User: The target is a DUF2237 domain-containing protein from Acinetobacter.

Target sequence: MSIHPDPNINRLNVLGEPLSSCCFDPITGYFRNGFCHTATTDLGQHTVCAQMTSEFLNYSQKVGNDLITPFPEAGFPGLKPGDFWCICVTRWVDAYQDGYAPPIKIQACHQAALSYVPLDVLMDYAV

Starting minibinder sequence: QKLSFDEMEKIAEKLLKRAKGNKKLQKSIKIFLKIIKTLKEAKNESFYEVVQKMLEELIKNMDF

Predicted structure:
């Protein structure tokens, strides 16, 4: 797998600052490099660094995005409450609309997320 | 570690089960499965690196 971010996509967070790391343990990101970097090939837009809650994990499993069960062959460790992970922005937005949005590490959310959700909404969930 | 076509196929079948909330990705995985089955039947390994890259892109585009 490529570990290099796409050079045609900026590396700024939703605040317009250099993108901070999301998490290295578990190692997250579309590129599995610990950052919510994105690329034109990132169809899912894994741009939101979310802190897992029991409520969000159960919700996500019910709506067809199982974040709990490991899939080691795909480099996915399975997540537990408290873990940080770069999730699809539309999955975060769906959770927000349904009342299950998890908290986020605002400095680690890629600026591209703003094409899907206003900054003030994200700021309400910043930890 | 270098995966066999059989191992790639098994991974893609598991990906398909995990993609039930993503119709576009399901279609892409089904296409991959048809390609790999054809190459296995033909015993044709000349496209190994292309197929490996296709699987890597499917994995990267899972919702997890």
């Amino acid at each position: 797998m490529s570990i290099h971010p796409d050079p045609n996509i900026n590396r700024l967070n939703v605040l317009g600052e250099p993108l901070s790391s999301c998490c290295f343990d578990p190692i997250t990101g579309y590129f599995r490099n610990g950052f919510c970097h994105t690329a034109t090939t990132d169809l899912g837009q894994h741009t939101v660094c979310a802190q897992m809650t029991s409520e969000f994990l159960n919700y996500s499993q019910k709506v067809g995005n199982d974040l709990i069960t490991p899939f080691p062959e795909a480099g996915f460790p399975g997540l537990k409450p408290g873990d940080f992970w770069c999730i699809c922005v539309t999955r975060w937005v769906d959770a927000y609309q349904d009342g299950y949005a998890p908290p986020i590490k605002i400095q680690a959310c890629h600026q591209a997320a703003l094409s899907y959700v206003p900054l003030d909404v994200l700021m309400d969930y910043a930890v | 570690q270098k995966l066999s076509f059989d191992e790639m196929e098994k991974i893609a079948e598991k990906l398909l089960k995990r993609a039930k909330g993503n119709k576009k990705l399901q279609k892409s995985i089904k296409i991959f499965l048809k390609i790999i089955k054809t190459l296995k039947e033909a015993k044709n390994e000349s496209f190994y690196e292309v197929v490996q890259k296709m699987l890597e892109e499917l994995i990267k585009n899972m919702d997890f």

Reply: The structures and the effect of every mutation are inferred from computed predictions, not measured.

User: Does E57Q+F64N strengthen the binder's hold on the target?

Reply: No, predicted binding gets much weaker, so the starting design remains the reference. Phe64, the binder's last residue, nestles against the target's Phe71, Ala74 and Phe76, and its backbone hydrogen-bonds to Trp85. Asn64 keeps only the Phe76 contact. In helix 3, Gln57 gains hydrogen bonds to target Tyr30 and the Thr41 backbone, where Glu57 only brushes those residues. Losing a ring from a hydrophobic patch is the likelier cause, though the two mutations are not separated.

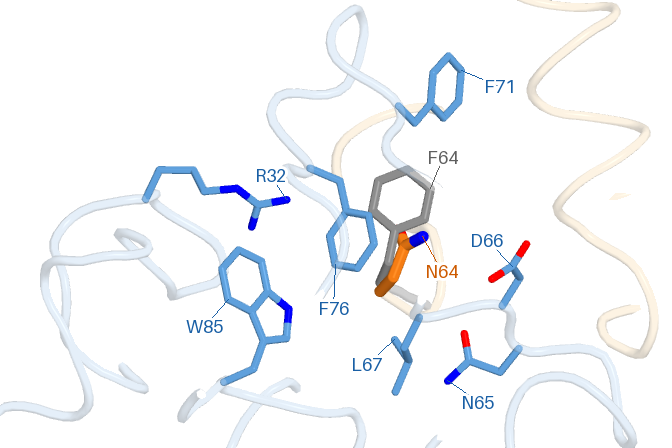
F64N, with the old side chain in gray, the new one in orange, and target residues including Phe71, Phe76 and Trp85 in blue. Here and below, any dashes link polar atoms that lie close in one sampled model; only those that persist from model to model count as bonds in the text.

User: True or false: the L15M+S28L variant would outperform the reference in binding the target.

Reply: True, it is predicted to outperform it, and it becomes the reference. In binder helix 1, Met15 rests against target Phe71, as Leu15 does. In helix 2, Ser28 has no lasting target contact, while Leu28 grazes target Leu43. Flexible methionine may fit the ring better, and leucine may favor the helix, but neither can be credited alone.

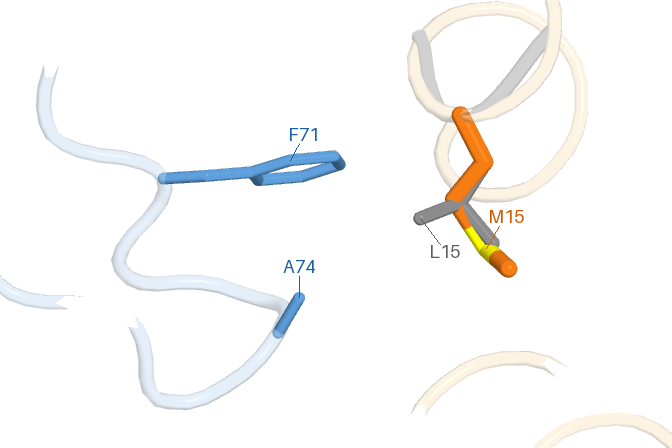
L15M beside target Phe71 and Ala74.

User: Does the F64L variant represent an improvement in binding?

Reply: No, predicted binding is about the same, and Phe64 stays. Binder Leu64 still meets target Phe71 and Phe76, loses Ala74, and adds hydrogen bonds from its backbone to target Arg32 and His46. A medium-sized hydrophobic side chain appears able to stand in for the ring.

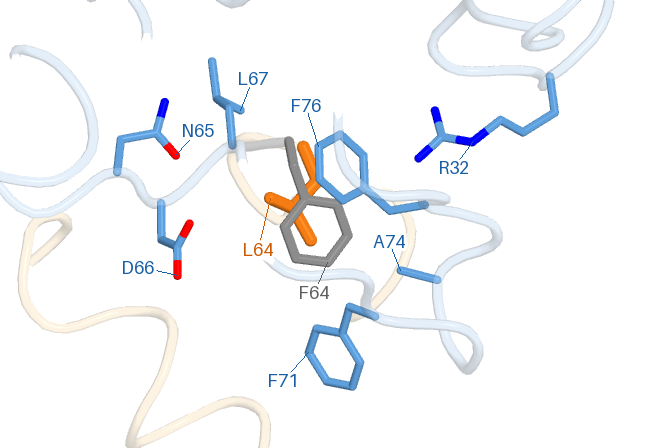
F64L among target Arg32, Phe71, Ala74 and Phe76.

User: In what direction, if any, would I11N+K60V move binding?

Reply: Sharply downward, in the prediction. Binder position 11 in helix 1 still touches target Glu73, and position 60 in helix 3 still touches target Tyr30, so the contacts do not explain the drop. Both new residues suit helices less well than those they replace, which may contribute.

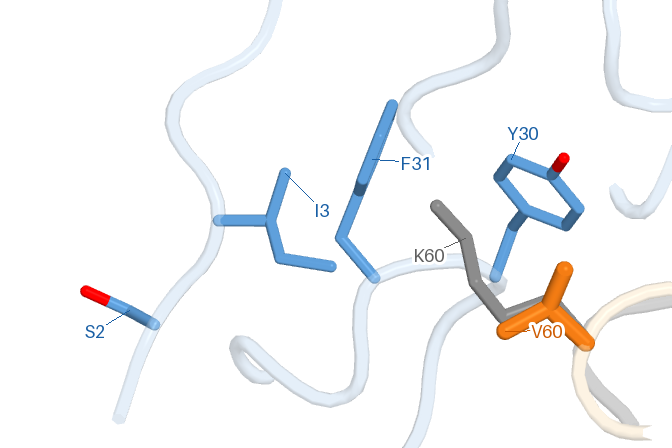
K60V near target Ile3, Tyr30 and Phe31.

User: How would you characterise the impact of R18N on the bound state?

Reply: The modelled bound state is destabilised. Arg18, in binder helix 1, lies against target Thr69 and Phe71 and hydrogen-bonds to the backbone of Asp66 and Thr69. Asn18 only skims the target's Gly64, Asp66 and Phe71, probably because it is too short to span the gap.

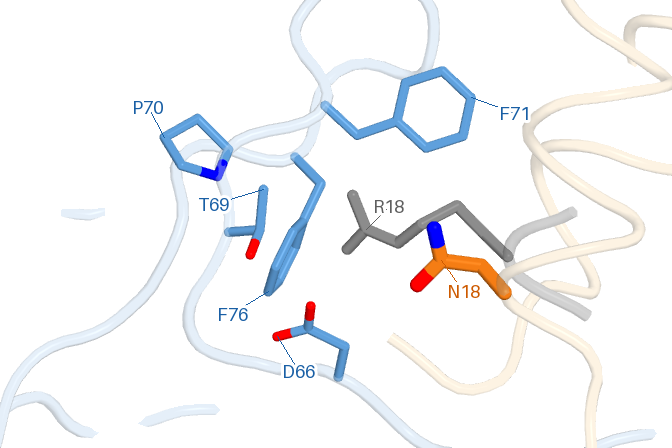
R18N facing target Asp66, Thr69 and Phe71.

User: Does R18D strengthen how the binder holds onto the target?

Reply: No, binding is expected to get far weaker. Binder Asp18 gives up arginine's hydrogen bonds and packing, leaving faint contact with target Gly64 and Phe71. Besides being short, it brings a negative charge near target Asp66 and backbone carbonyls, which may be why it fares worse than asparagine.

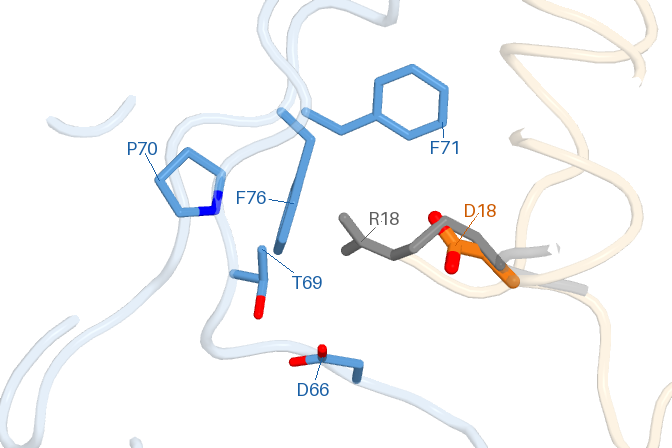
R18D with target Asp66, Thr69 and Phe71.

User: True or false: the M62Y variant would bind better than the reference.

Reply: False, it is predicted to underperform by a wide margin. In the binder's tail, either residue hydrogen-bonds through its backbone to target His46, and the variant adds a bond from the Phe64 backbone to that histidine. These contacts do not account for the loss. Possibly the rigid ring fits poorly within the binder itself.

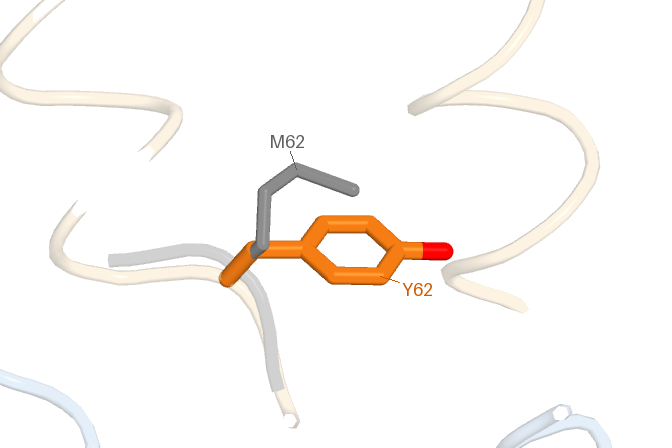
M62Y, with no target residue close enough to be drawn.

User: Is the R18S variant an improvement in binding?

Reply: No, it is a predicted regression. Binder Ser18 scarcely reaches target Gly64 and Phe71, and arginine's hydrogen bonds to the target backbone disappear. Again, a small polar side chain seems to leave this stretch of target loop uncovered.

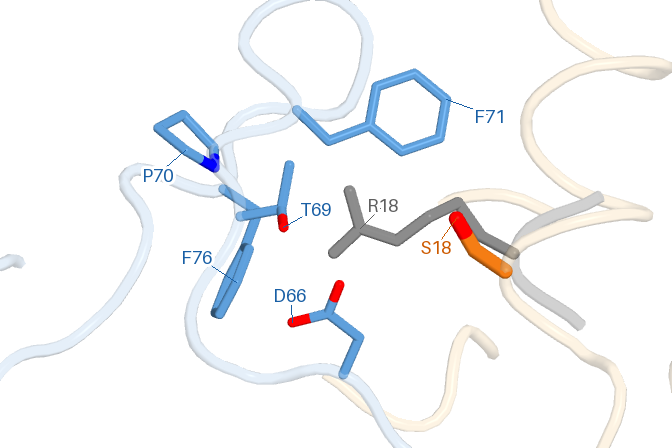
R18S opposite target Asp66, Thr69 and Phe71.

User: Which way, if at all, would K14F+K60R move binding?

Reply: Downward, as computed. Lys14 in binder helix 1 leans on target Phe71 and forms a salt bridge with Glu73. Phe14 keeps the ring contact but cannot pair with the charge. Binder Arg60 retains target Tyr30 and also reaches Ile3. The missing salt bridge is a plausible cause, although the mutations are not tested apart.

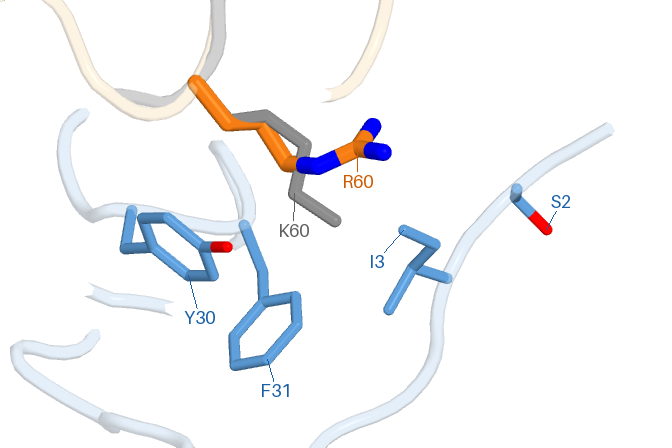
K60R near target Ile3, Tyr30 and Phe31.

User: What is the impact of R18F on the bound state?

Reply: The bound state is predicted to be stabilised, and this variant becomes the reference, carrying L15M+S28L with it. Binder Phe18 loses arginine's hydrogen bonds yet still sits against target Thr69 and Phe71. Binder Ile11 now also meets Phe71, and the binder's Asp63 backbone bonds to target His46. Set beside the short replacements, this suggests that covering the loop matters more at position 18 than hydrogen bonding to it.

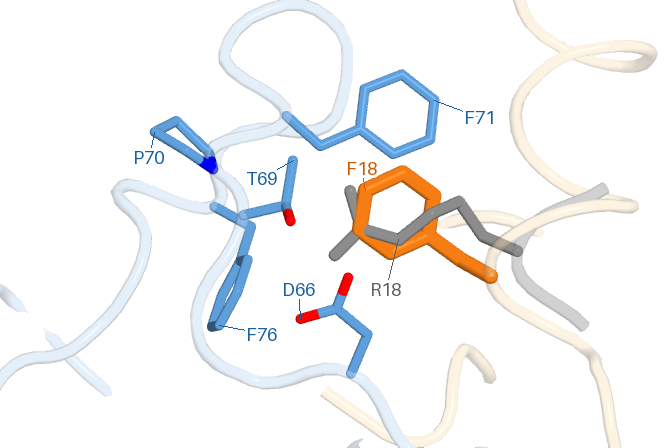
R18F alongside target Thr69, Pro70 and Phe71.

User: Does I11K tighten the binder's grip on the target?

Reply: No, modelled binding gets weaker. Binder Ile11 touches both Phe71 and Glu73 of the target. Lys11 stays against Glu73 and hydrogen-bonds to its backbone, but forms no salt bridge and loses Phe71. The polar gain apparently does not repay the lost hydrophobic contact.

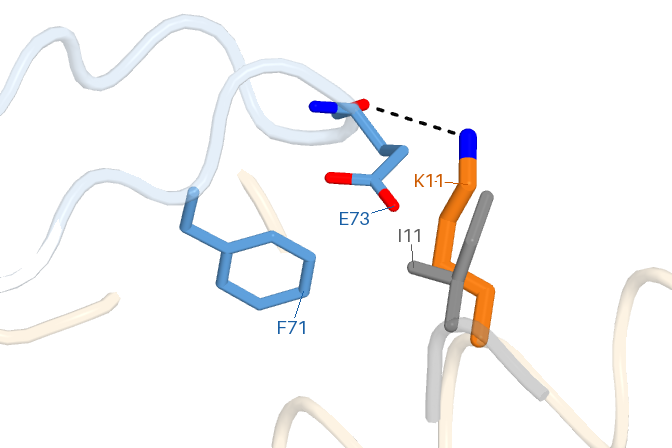
I11K next to target Phe71 and Glu73.

User: True or false: the F64W variant would outperform the reference in binding.

Reply: False, it is expected to fall far short. Binder Trp64 still contacts target Phe71, Ala74 and Phe76, but its backbone hydrogen bond to Trp85 is gone, as is the one from binder Asp63 to target His46. Since leucine is tolerated here, the larger ring may be pushing the tail out of position.

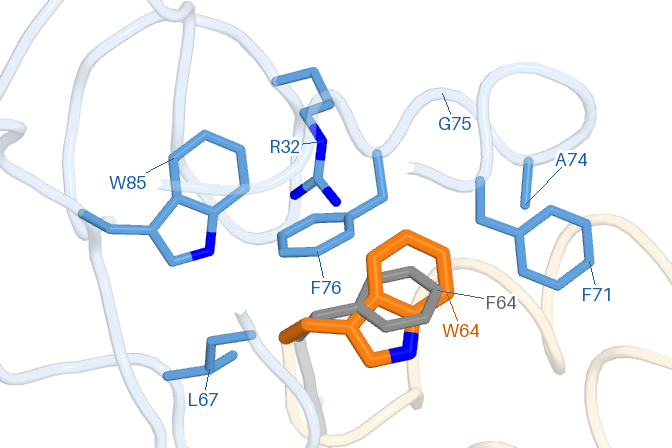
F64W among target Phe71, Ala74, Phe76 and Trp85.

User: Does the K14D+N22Q variant represent an improvement?

Reply: No, a large regression in predicted binding. Binder Asp14 still touches target Phe71, but the salt bridge to Glu73 gives way to a pairing of like charges. In a binder loop, Gln22 loses Asn22's glancing contact with target Arg91. Binder Asn61 also loses its hydrogen bonds to the backbone of target Thr41 and Leu43. Charge reversal is the likelier culprit, but N22Q may contribute.

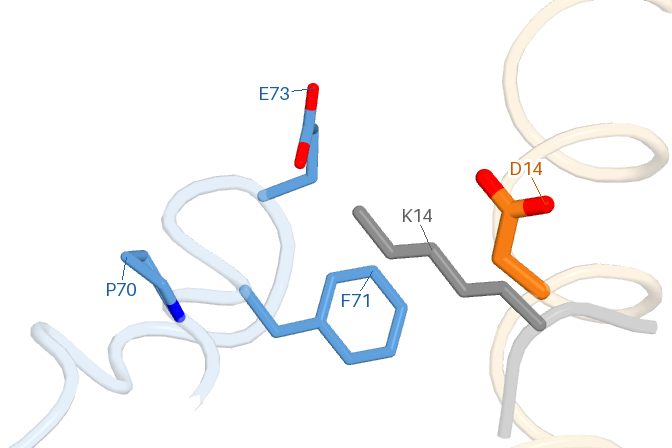
K14D beside target Pro70, Phe71 and Glu73.

User: In what direction, if any, would F18Y+A19S move binding?

Reply: Downward, according to the prediction. Binder Tyr18 keeps the contacts with target Thr69 and Phe71, adds Asp66, and hydrogen-bonds to the backbone of Thr69 and Pro70. Its helix neighbour Ser19 just brushes target Gly64, whereas Ala19 has no stable contact. The added contacts do not explain the decline. Burying a hydroxyl may cost more than it returns, or serine may weaken the helix.

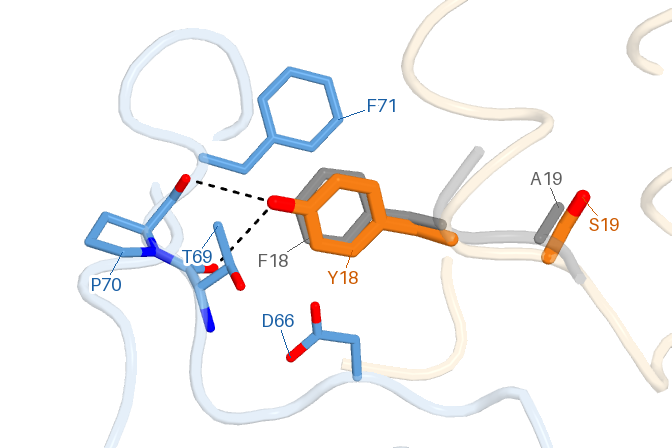
F18Y+A19S with target Asp66, Thr69, Pro70 and Phe71.

User: How would you characterise the effect of G21Y on the bound state?

Reply: The computed bound state is destabilised. Gly21, in a binder loop, lightly touches target Val63, Gly64 and Arg91. Tyr21 settles against Val63 and Gly64, but binder Asp63 loses contact with target Cys88. The loop may need glycine's backbone freedom, or the added bulk may disturb the tail.

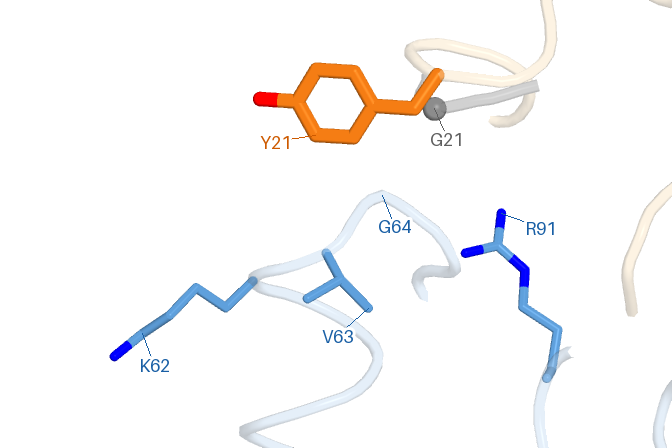
G21Y near target Val63, Gly64 and Arg91.

User: Does T38A+K53E strengthen the binder's hold?

Reply: No, predicted binding stays roughly where it is, and the reference is unchanged. Binder positions 38 in helix 2 and 53 in helix 3 make no persistent target contact before or after, which probably explains why even a charge reversal has little effect.

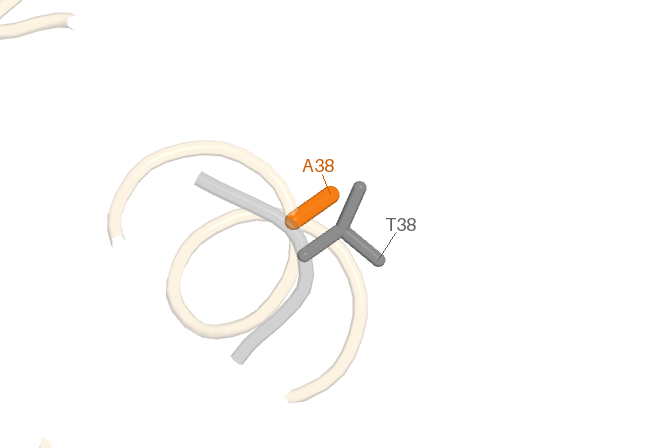
T38A, with no target residue near enough to show.

User: True or false: the F47Y variant would outperform the reference in binding.

Reply: False, the two are predicted to roughly tie, so Phe47 stays. Neither ring at this binder loop position engages the target consistently, so the added hydroxyl presumably has no partner there.

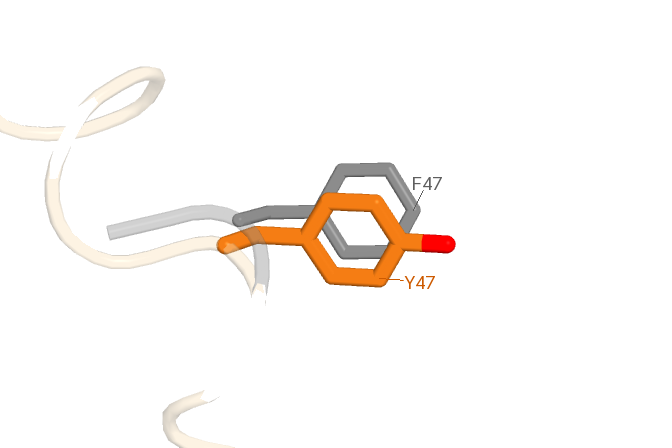
F47Y, with no target residue within drawing range.

User: Which design comes out best overall, and what does this target want from a binder?

Reply: The best is L15M+R18F+S28L, which is predicted to bind better than the starting design and has a confidently modelled interface.

Final sequence: QKLSFDEMEKIAEKMLKFAKGNKKLQKLIKIFLKIIKTLKEAKNESFYEVVQKMLEELIKNMDF

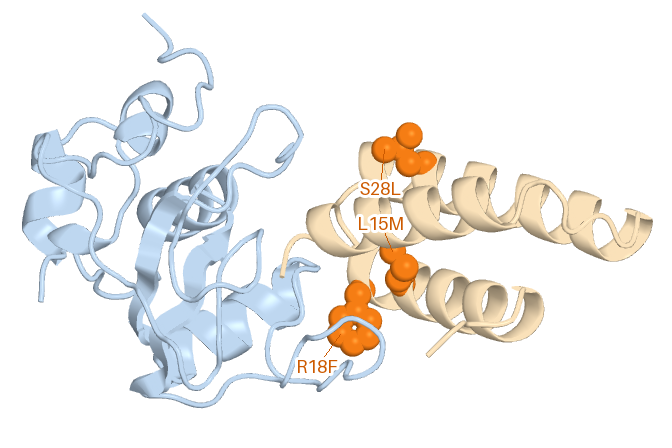
The whole final complex, with the target in pale blue, the binder in pale orange and the side chains that differ from the start as orange spheres.

The predictions favor surrounding target Phe71 with nonpolar surface from binder helix 1: Ile11, Met15, Phe18 and the stem of Lys14, whose positive tip pairs with target Glu73. Position 18 appears to need enough reach to cover target Thr69 and Phe71, and phenylalanine does best among the residues tried. Met15 and Leu28 are supported only as a pair.

The end of helix 3 and the tail supply the rest of the modelled interface. Binder Glu57 and Lys60 meet target Tyr30, binder Ile59 meets target Ala74, and binder Asn61 bonds to the target backbone at Thr41 and Leu43. The binder's backbone at Met62 and Asp63 bonds to target His46, while Asp63 forms a salt bridge with target Arg91. At binder position 64, the predictions favor a hydrophobic side chain the size of phenylalanine or leucine against target Phe71 and Phe76.

In the binder, they disfavor short polar residues at 18, especially aspartate, along with lysine at 11, tyrosine at 21 or 62, and tryptophan at 64. Paired mutations also hint against removing the positive charge at 14 or making 64 polar. Extra hydrogen bonds alone are a poor guide to predicted binding here, and the variants that change only positions away from the target make little difference.